# Fitting a nanobody to a DUF3558 protein surface

A surface that mixes exposed hydrocarbon with acidic side chains poses a chemical problem: a binder must cover the greasy parts without stripping water from charges it cannot pair. The target here, a DUF3558 domain-containing protein from Nocardiaceae, offered such a mixture across its strands, short helices and loops.

Target sequence: MRKACLTAISVALLVGCSTDITGDAIADSPTDQTFDPCTIPDSTITAAGLDPASKDSMADKGYTTPGWTICGWEGPAGDPWYSFTVYFSETHTLEDVRGNPQNSDFSDVSIAGRTAVVYKVDIVDESDTCDVAFDTASGVATFTVLTLEAGIARSDVCDIAENHVRDVAMAFPAN

Starting nanobody (VHH): QVQLQESGGGLVQAGGSLRLSCAASGNPFDIYYLGWYRQAPGKEREFVAAITLSGRARYADSVKGRFTISRDNAKNTVYLQMNSLKPEDTAVYYCASLSRGYWGQGTQVTVSS

Predicted complex (target, then binder):
């Protein structure tokens, strides 16, 4: 049975197999996350009609938010008018999303075989926004489409959000 | 909950410059899209500039070329560099979370002729 072995070795004196490196695997990461939205392939981003060159990683800019990993893109490529931002948390749940009083107008949908919710977040100006969220086995994913300026939406931002979520859903941890 | 704290307002002569700061805190959605609005006495609050987490900036036409918005994500601070100031820029300037319904307390900018 092994306890805390050195990286070089297993302590191989015990019968009951217990390779408990729980804290070690987590401690090697700057965050306690199993999924980083910035790992969504550029080919997937391009196929969704987003601009892979607009990728914005908060970790690459030195910002960390406890419990969240964040990545964003702008769309459509070539003439962007909205952002698409992906948030992932191992410590929050879909119930937290539903229970947030700033979120409203929830609608249950199925996207790429996942049970998801579409909703609105209260915002300060006339910018148009739509959010989507779904649970995974590893945490909750939330997605925001937000127009870059007030009054510039060219189509329904909820349709855009649902389509982009459909396009990227295979990159996320399973249900 | 988002918190916003403005500083840097004051009195300046026409043609001069000021730099406003806004220290922001909150969860990621609260701080994703930050900006500045202004309100002159007896007028409606109007958009000045906004900046995304990625640094993409937008400006009102009346300030393009004179004002520059930027942010320091390590400090969660947004800046508004205001150059070539005009008396019509006189207003209370508010930092805002555009992704939330939250405003700072405002900082007075007065441009004398």

Every structure and outcome described here came from a model's predictions rather than from an experiment. Residues are numbered sequentially along each chain, not by an antibody scheme. In each round, a script mutated the working design, meaning the best nanobody so far, and the variant was compared with it. The starting nanobody had no reliably modelled position on the target.

## Round 1: S97D and R100T

Our calculations indicated that S97D with R100T disfavored complex formation. Together they made the binder's third complementarity-determining loop (CDR3) more negative, which might suit an acidic surface poorly. Neither design docked reliably, so that remained conjecture. Both mutations were dropped.

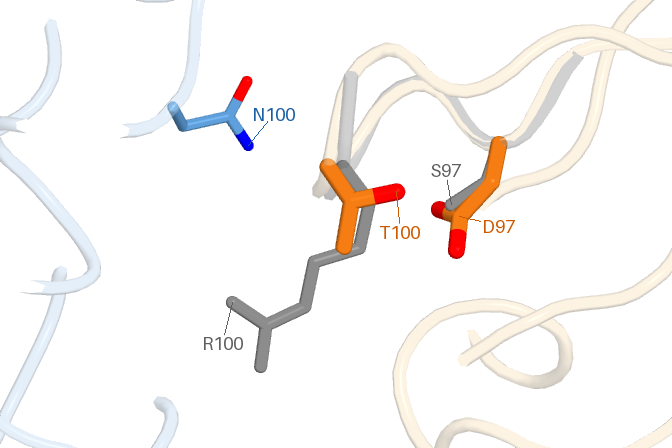
S97D and R100T near target N100, with the old binder overlaid on the new pose, old side chains in gray, new ones in orange and target residues in blue. Throughout, dashed lines are the polar contacts of just the one model drawn; only those that persist from model to model count as bonds in the text.

## Round 2: Y32M

The predicted effect of Y32M on target engagement was negligible. A flexible thioether replaced an aromatic ring in CDR1, but the binder's placement stayed uncertain, and the working design kept its tyrosine.

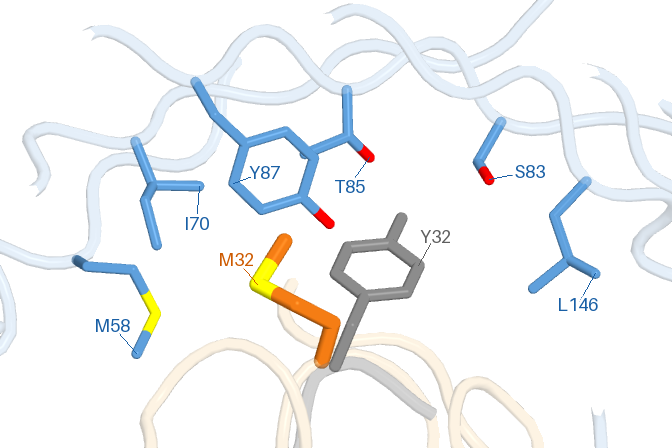
Y32M with target M58, I70, S83, T85, Y87 and L146.

## Round 3: G101A

With G101A in place, modelled binding was weaker than for the working design. Alanine adds a methyl group and restricts the backbone, so CDR3 may have needed glycine's freedom or small size. No dependable contacts were available to check this, and glycine stayed.

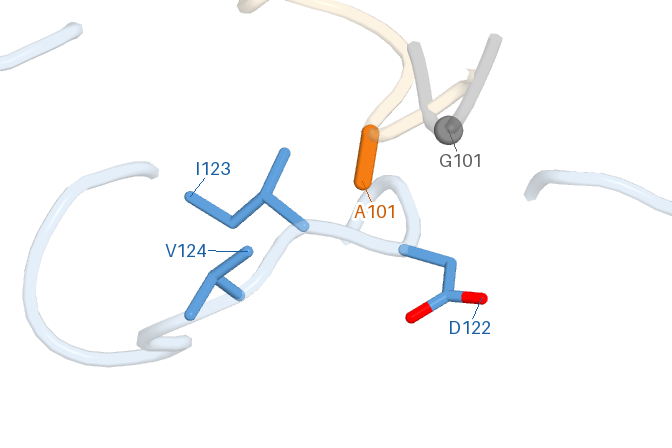
G101A beside target D122, I123 and V124.

## Round 4: L53K and R100Y

Carrying L53K and R100Y, the binder was predicted to bind less readily. CDR2 gained a positive charge while CDR3 traded one for an aromatic ring. Without a trustworthy pose, the loss could not be assigned to either, and both were discarded.

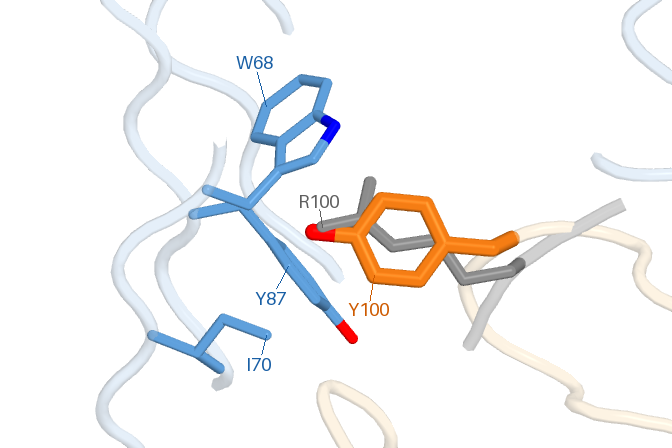
R100Y with target W68, I70 and Y87, the old binder overlaid on the new pose.

## Round 5: R58N

R58N weakened predicted binding. It replaced a long, positive CDR2 side chain with a short, neutral amide. The binder still lacked a settled orientation, so no contact explained the result, and arginine remained.

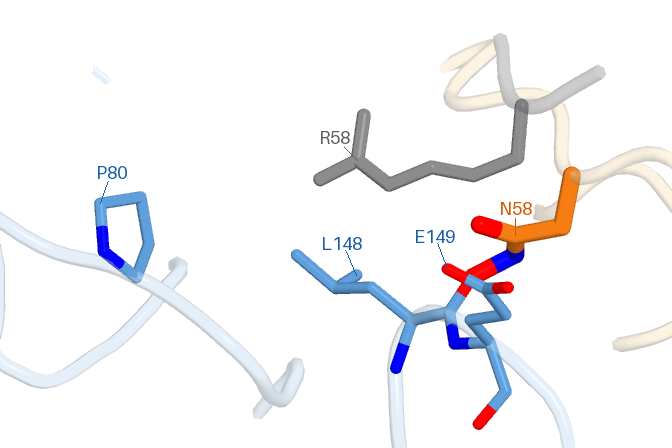
R58N near target P80, L148 and E149.

## Round 6: G26Y and L98I

The variant with G26Y and L98I was computed to bind on par with the working design. Adding a ring in CDR1 and moving a side-chain branch in CDR3 produced no credible docking, and neither mutation was kept.

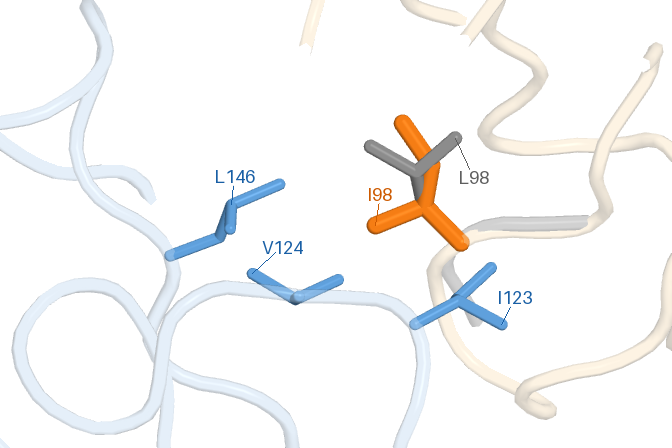
L98I with target I123, V124 and L146, the old binder overlaid on the new pose.

## Round 7: R100I and G101A

Calculations indicated that R100I with G101A disfavored the complex, and the pose remained unresolved. All three replacements of binder R100 had now fared worse, but always alongside another mutation, and G101A had already cost something alone. The starting sequence remained the working design.

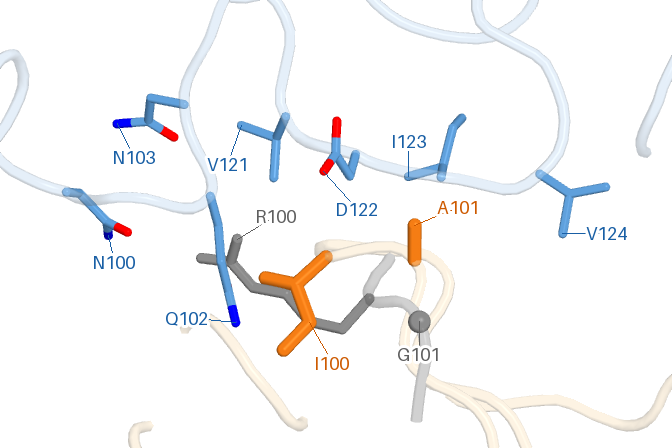
R100I and G101A near target N100, Q102, N103 and V121 through V124.

## Round 8: Y32M and R58H

Together, Y32M and R58H greatly improved predicted engagement, and both were carried forward. A well-defined pose appeared where there had been none. Binder M32 lay against target D56, M58, I70 and T85, a largely uncharged patch to which a flexible methionine could adapt. Binder H58 hydrogen-bonded to target E74 and rested on target L148.

Because Y32M alone had been neutral, histidine made the difference in this background, although methionine may also have been needed. Histidine offers a hydrogen-bond donor on a compact ring, plausibly serving an acid and a neighboring leucine better than arginine or asparagine could.

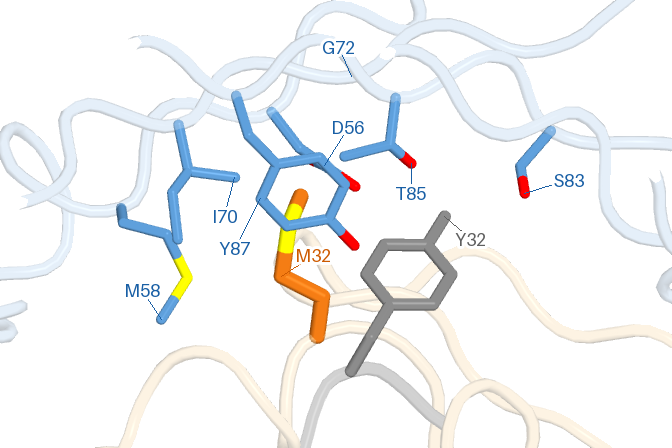
Y32M among target D56, M58, I70, G72, S83, T85 and Y87.

## Round 9: R56T and Y102E

With R56T and Y102E, modelled binding was much weaker, and the pose became unreliable. Binder R56 in CDR2 had formed salt bridges with target D51 and E74 and packed against target S54. Threonine had neither the charge nor the reach to replace it. Binder Y102 had only grazed target Q102, making R56T the likelier cause, though the added glutamate could have contributed. Both were rejected.

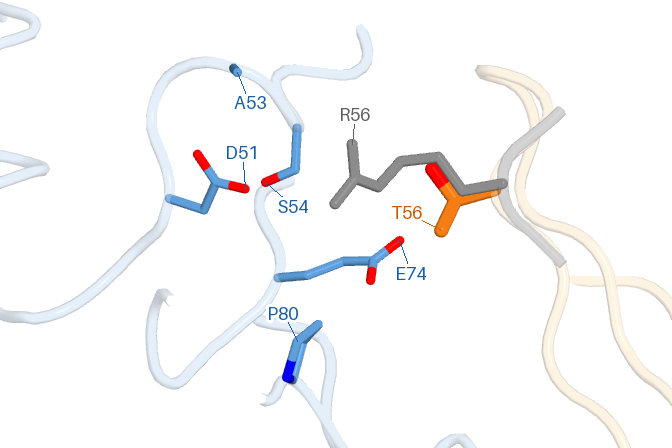
R56T with target D51, A53, S54, E74 and P80, the variant overlaid on the earlier pose.

## Round 10: P28T

Given P28T, the binder was predicted to bind far more readily, and it became the working design. The CDR1 proline had simply packed against target Y63. Threonine kept that contact and added hydrogen bonds to target T65 and the backbone of target T64. Its hydroxyl and free backbone NH, both absent in proline, probably suited this polar loop. Elsewhere, binder F47 gained packing on target L148, and binder T52 a hydrogen bond to target D56.

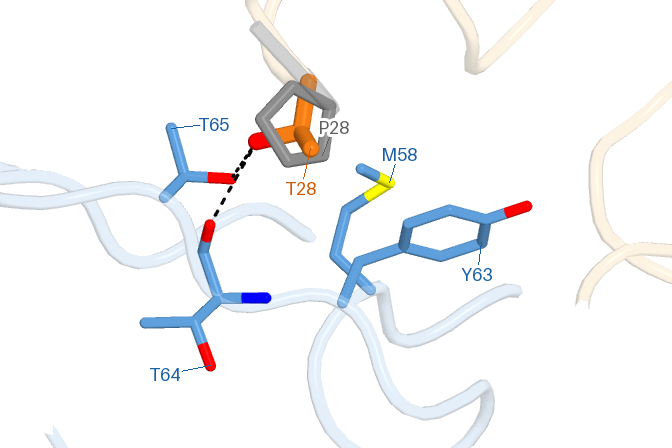
P28T beside target M58, Y63, T64 and T65.

## Round 11: I31V and G101A

I31V with G101A sharply weakened predicted binding and was discarded. Locally, both looked harmless: V31 in CDR1 touched target M58 as well as the Y63 that isoleucine had contacted, and A101 packed on target I123, which glycine had only brushed.

Farther away, binder R71 gained a hydrogen bond to target Y63, but binder T28 and Y33 lost theirs to target T65 and T85, and binder Y37 left target E126. This suggested that the binder had shifted. Round 3 made G101A a suspect without clearing I31V.

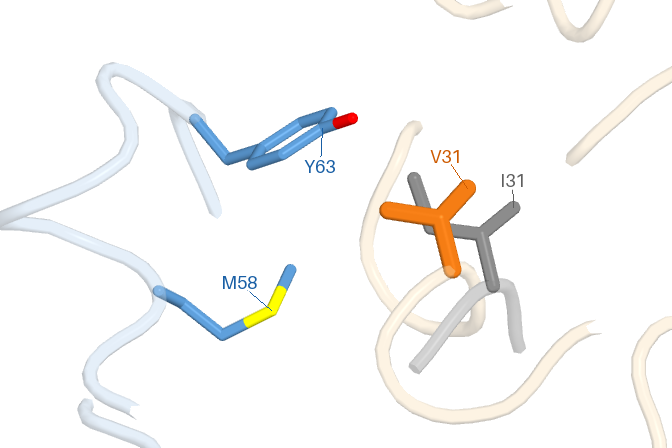
I31V with target M58 and Y63.

## Round 12: L53G and G101H

The variant bearing L53G and G101H had far weaker computed binding, with no dependable pose, and was set aside. Binder L53 had packed against target D56, M58, K61 and Y63 while its backbone hydrogen-bonded to that D56. Glycine removed the packing side chain and probably loosened CDR2. Histidine, meanwhile, put a ring where binder G101 had skimmed target D122 through V124. Either change could have been responsible.

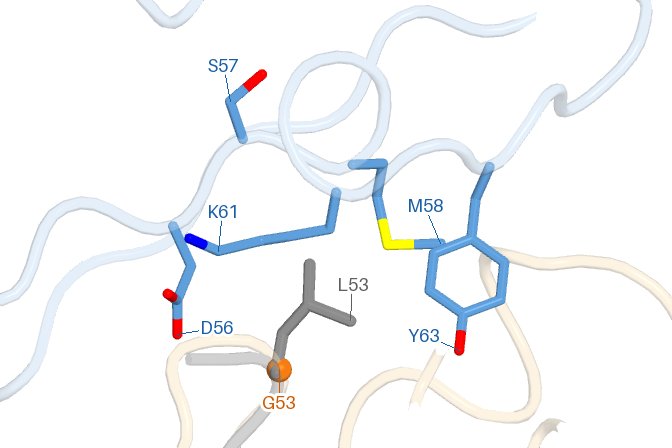
L53G with target D56, S57, M58, K61 and Y63, the variant overlaid on the earlier pose.

## Round 13: T28P and M32F

Calculations indicated that T28P with M32F strongly disfavored the complex, which lost its defined pose. Proline undid the gain of round 10, removing the side chain that bonded to target T64 and T65. Rigid phenylalanine may also have fitted poorly where binder M32 had nestled among target D56, M58, I70, C71 and T85, but its effect was not isolated. The working design kept T28 and M32.

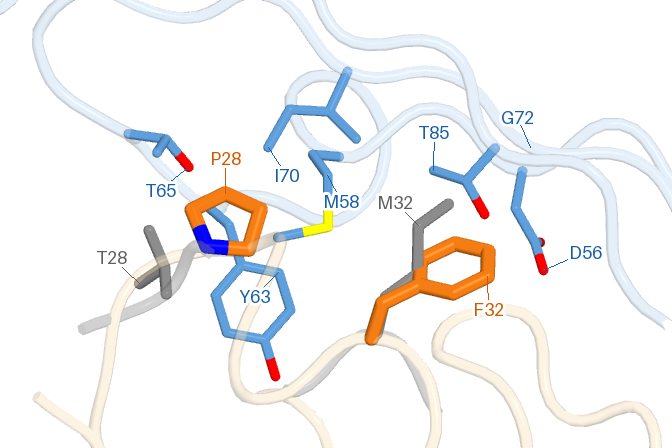
T28P and M32F with target D56, M58, Y63, T65, I70, G72 and T85, the variant overlaid on the earlier pose.

## Round 14: T52S and S99L

Predicted engagement improved with T52S and S99L, and both joined the working design. In CDR3, serine had made only glancing contact with target V121, I123 and L146, whereas leucine packed against target T85, T144 and L146. Covering those strand residues was the likelier source of the gain, though the mutations were not tested separately. In CDR2, S52 retained threonine's hydrogen bond to target D56 but not its packing on target E74.

Binder Y33 switched its hydrogen bond from target T85 to E74 and also packed on that glutamate. Binder T28 lost its bond to target T65, and binder R45 its contact with target E126, so these interactions appeared expendable.

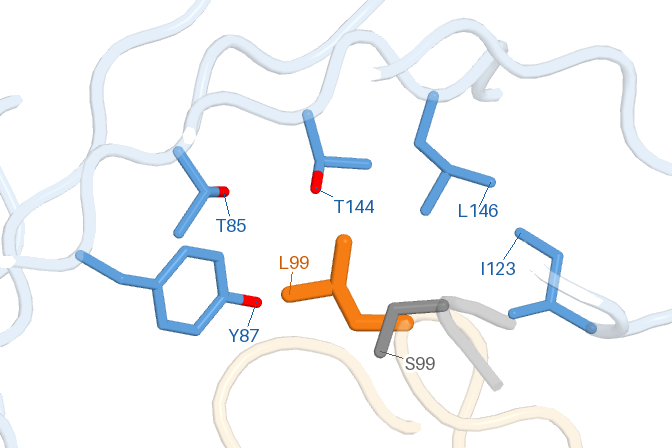
S99L with target T85, Y87, I123, T144 and L146.

## Round 15: A96S and L99V

With A96S and L99V in CDR3, modelled binding was much weaker, and neither was retained. Binder residue 96 only grazed target V124, whether alanine or serine. Valine lost leucine's packing on target T85 and T144, merely brushing target Y87, D122, I123 and L146. Binder R100 gained contact with target V121 but lost its backbone hydrogen bond to target Q102. Position 99 seemed to need reach as well as hydrophobicity, although A96S could have disturbed the loop's base.

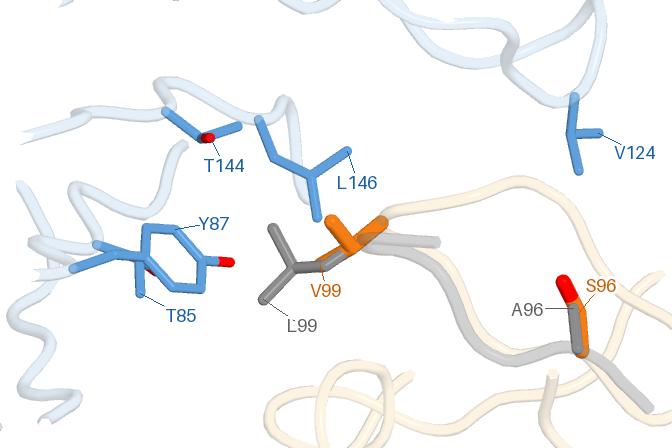
A96S and L99V with target T85, Y87, V124, T144 and L146.

## Round 16: S52K and G101W

Carrying S52K and G101W, the binder was predicted to bind far less readily and could no longer be placed reliably. Binder S52 had hydrogen-bonded to target D56; lysine offered a complementary charge but was probably too long for that geometry. Tryptophan may have crowded target I123 and V124, which glycine had scarcely touched. Their effects could not be separated, and both were dropped.

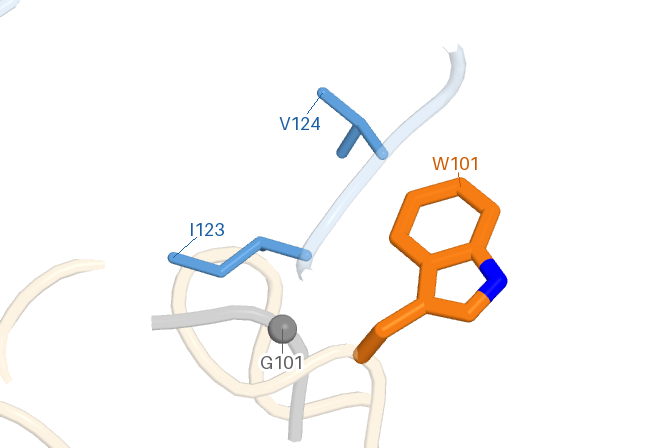
G101W beside target I123 and V124.

## The resulting design

The best design overall came from round 14 and carried P28T, Y32M, T52S, R58H and S99L. It had a confidently modelled interface and far better predicted binding than the start.

Final sequence: QVQLQESGGGLVQAGGSLRLSCAASGNTFDIMYLGWYRQAPGKEREFVAAISLSGRAHYADSVKGRFTISRDNAKNTVYLQMNSLKPEDTAVYYCASLLRGYWGQGTQVTVSS

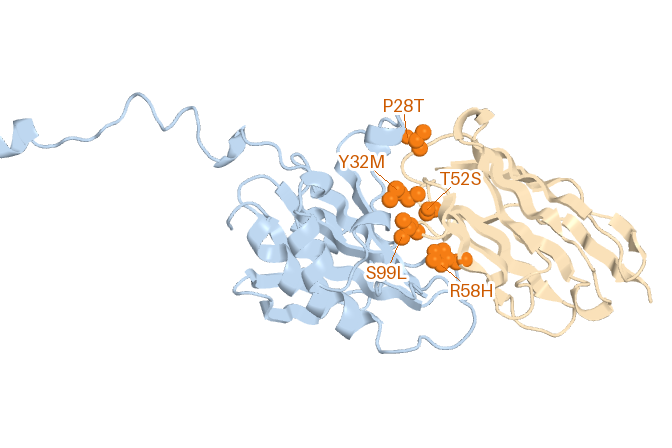
The whole final complex, with the target pale blue, the binder pale orange and side chains that differ from the start as orange spheres.

## What this target wants from a binder

The predictions favored nonpolar side chains of suitable shape over the uncharged patches. Binder I31, M32 and L53 surrounded target M58, while binder F29 lay on target W68, I70 and Y87. Leucine at binder position 99 reached target T85, T144 and L146, supported by binder L98. The binder's framework also took part, with F47 on target L148 through A150, and Y37 and W103 on target V124.

At polar sites, the models favored well-placed hydrogen-bonding groups: threonine at binder position 28 for the backbone of target T64, small hydroxyls at binder 52 and 54 for target D56, and binder Y33 and H58 for target E74. Binder R56 also lay against that glutamate, though its earlier salt bridges were absent from the final model. Binder E44 remained near the like-charged target E126, an untested liability.

The predictions argued most directly against proline at binder position 28, asparagine at 58 and alanine at 101, where every replacement of glycine appeared in a poorer variant. On evidence from paired mutations only, they also favored keeping R100, avoiding shorter side chains at 53, 56 and 99, and avoiding bulkier ones at 32 and 52.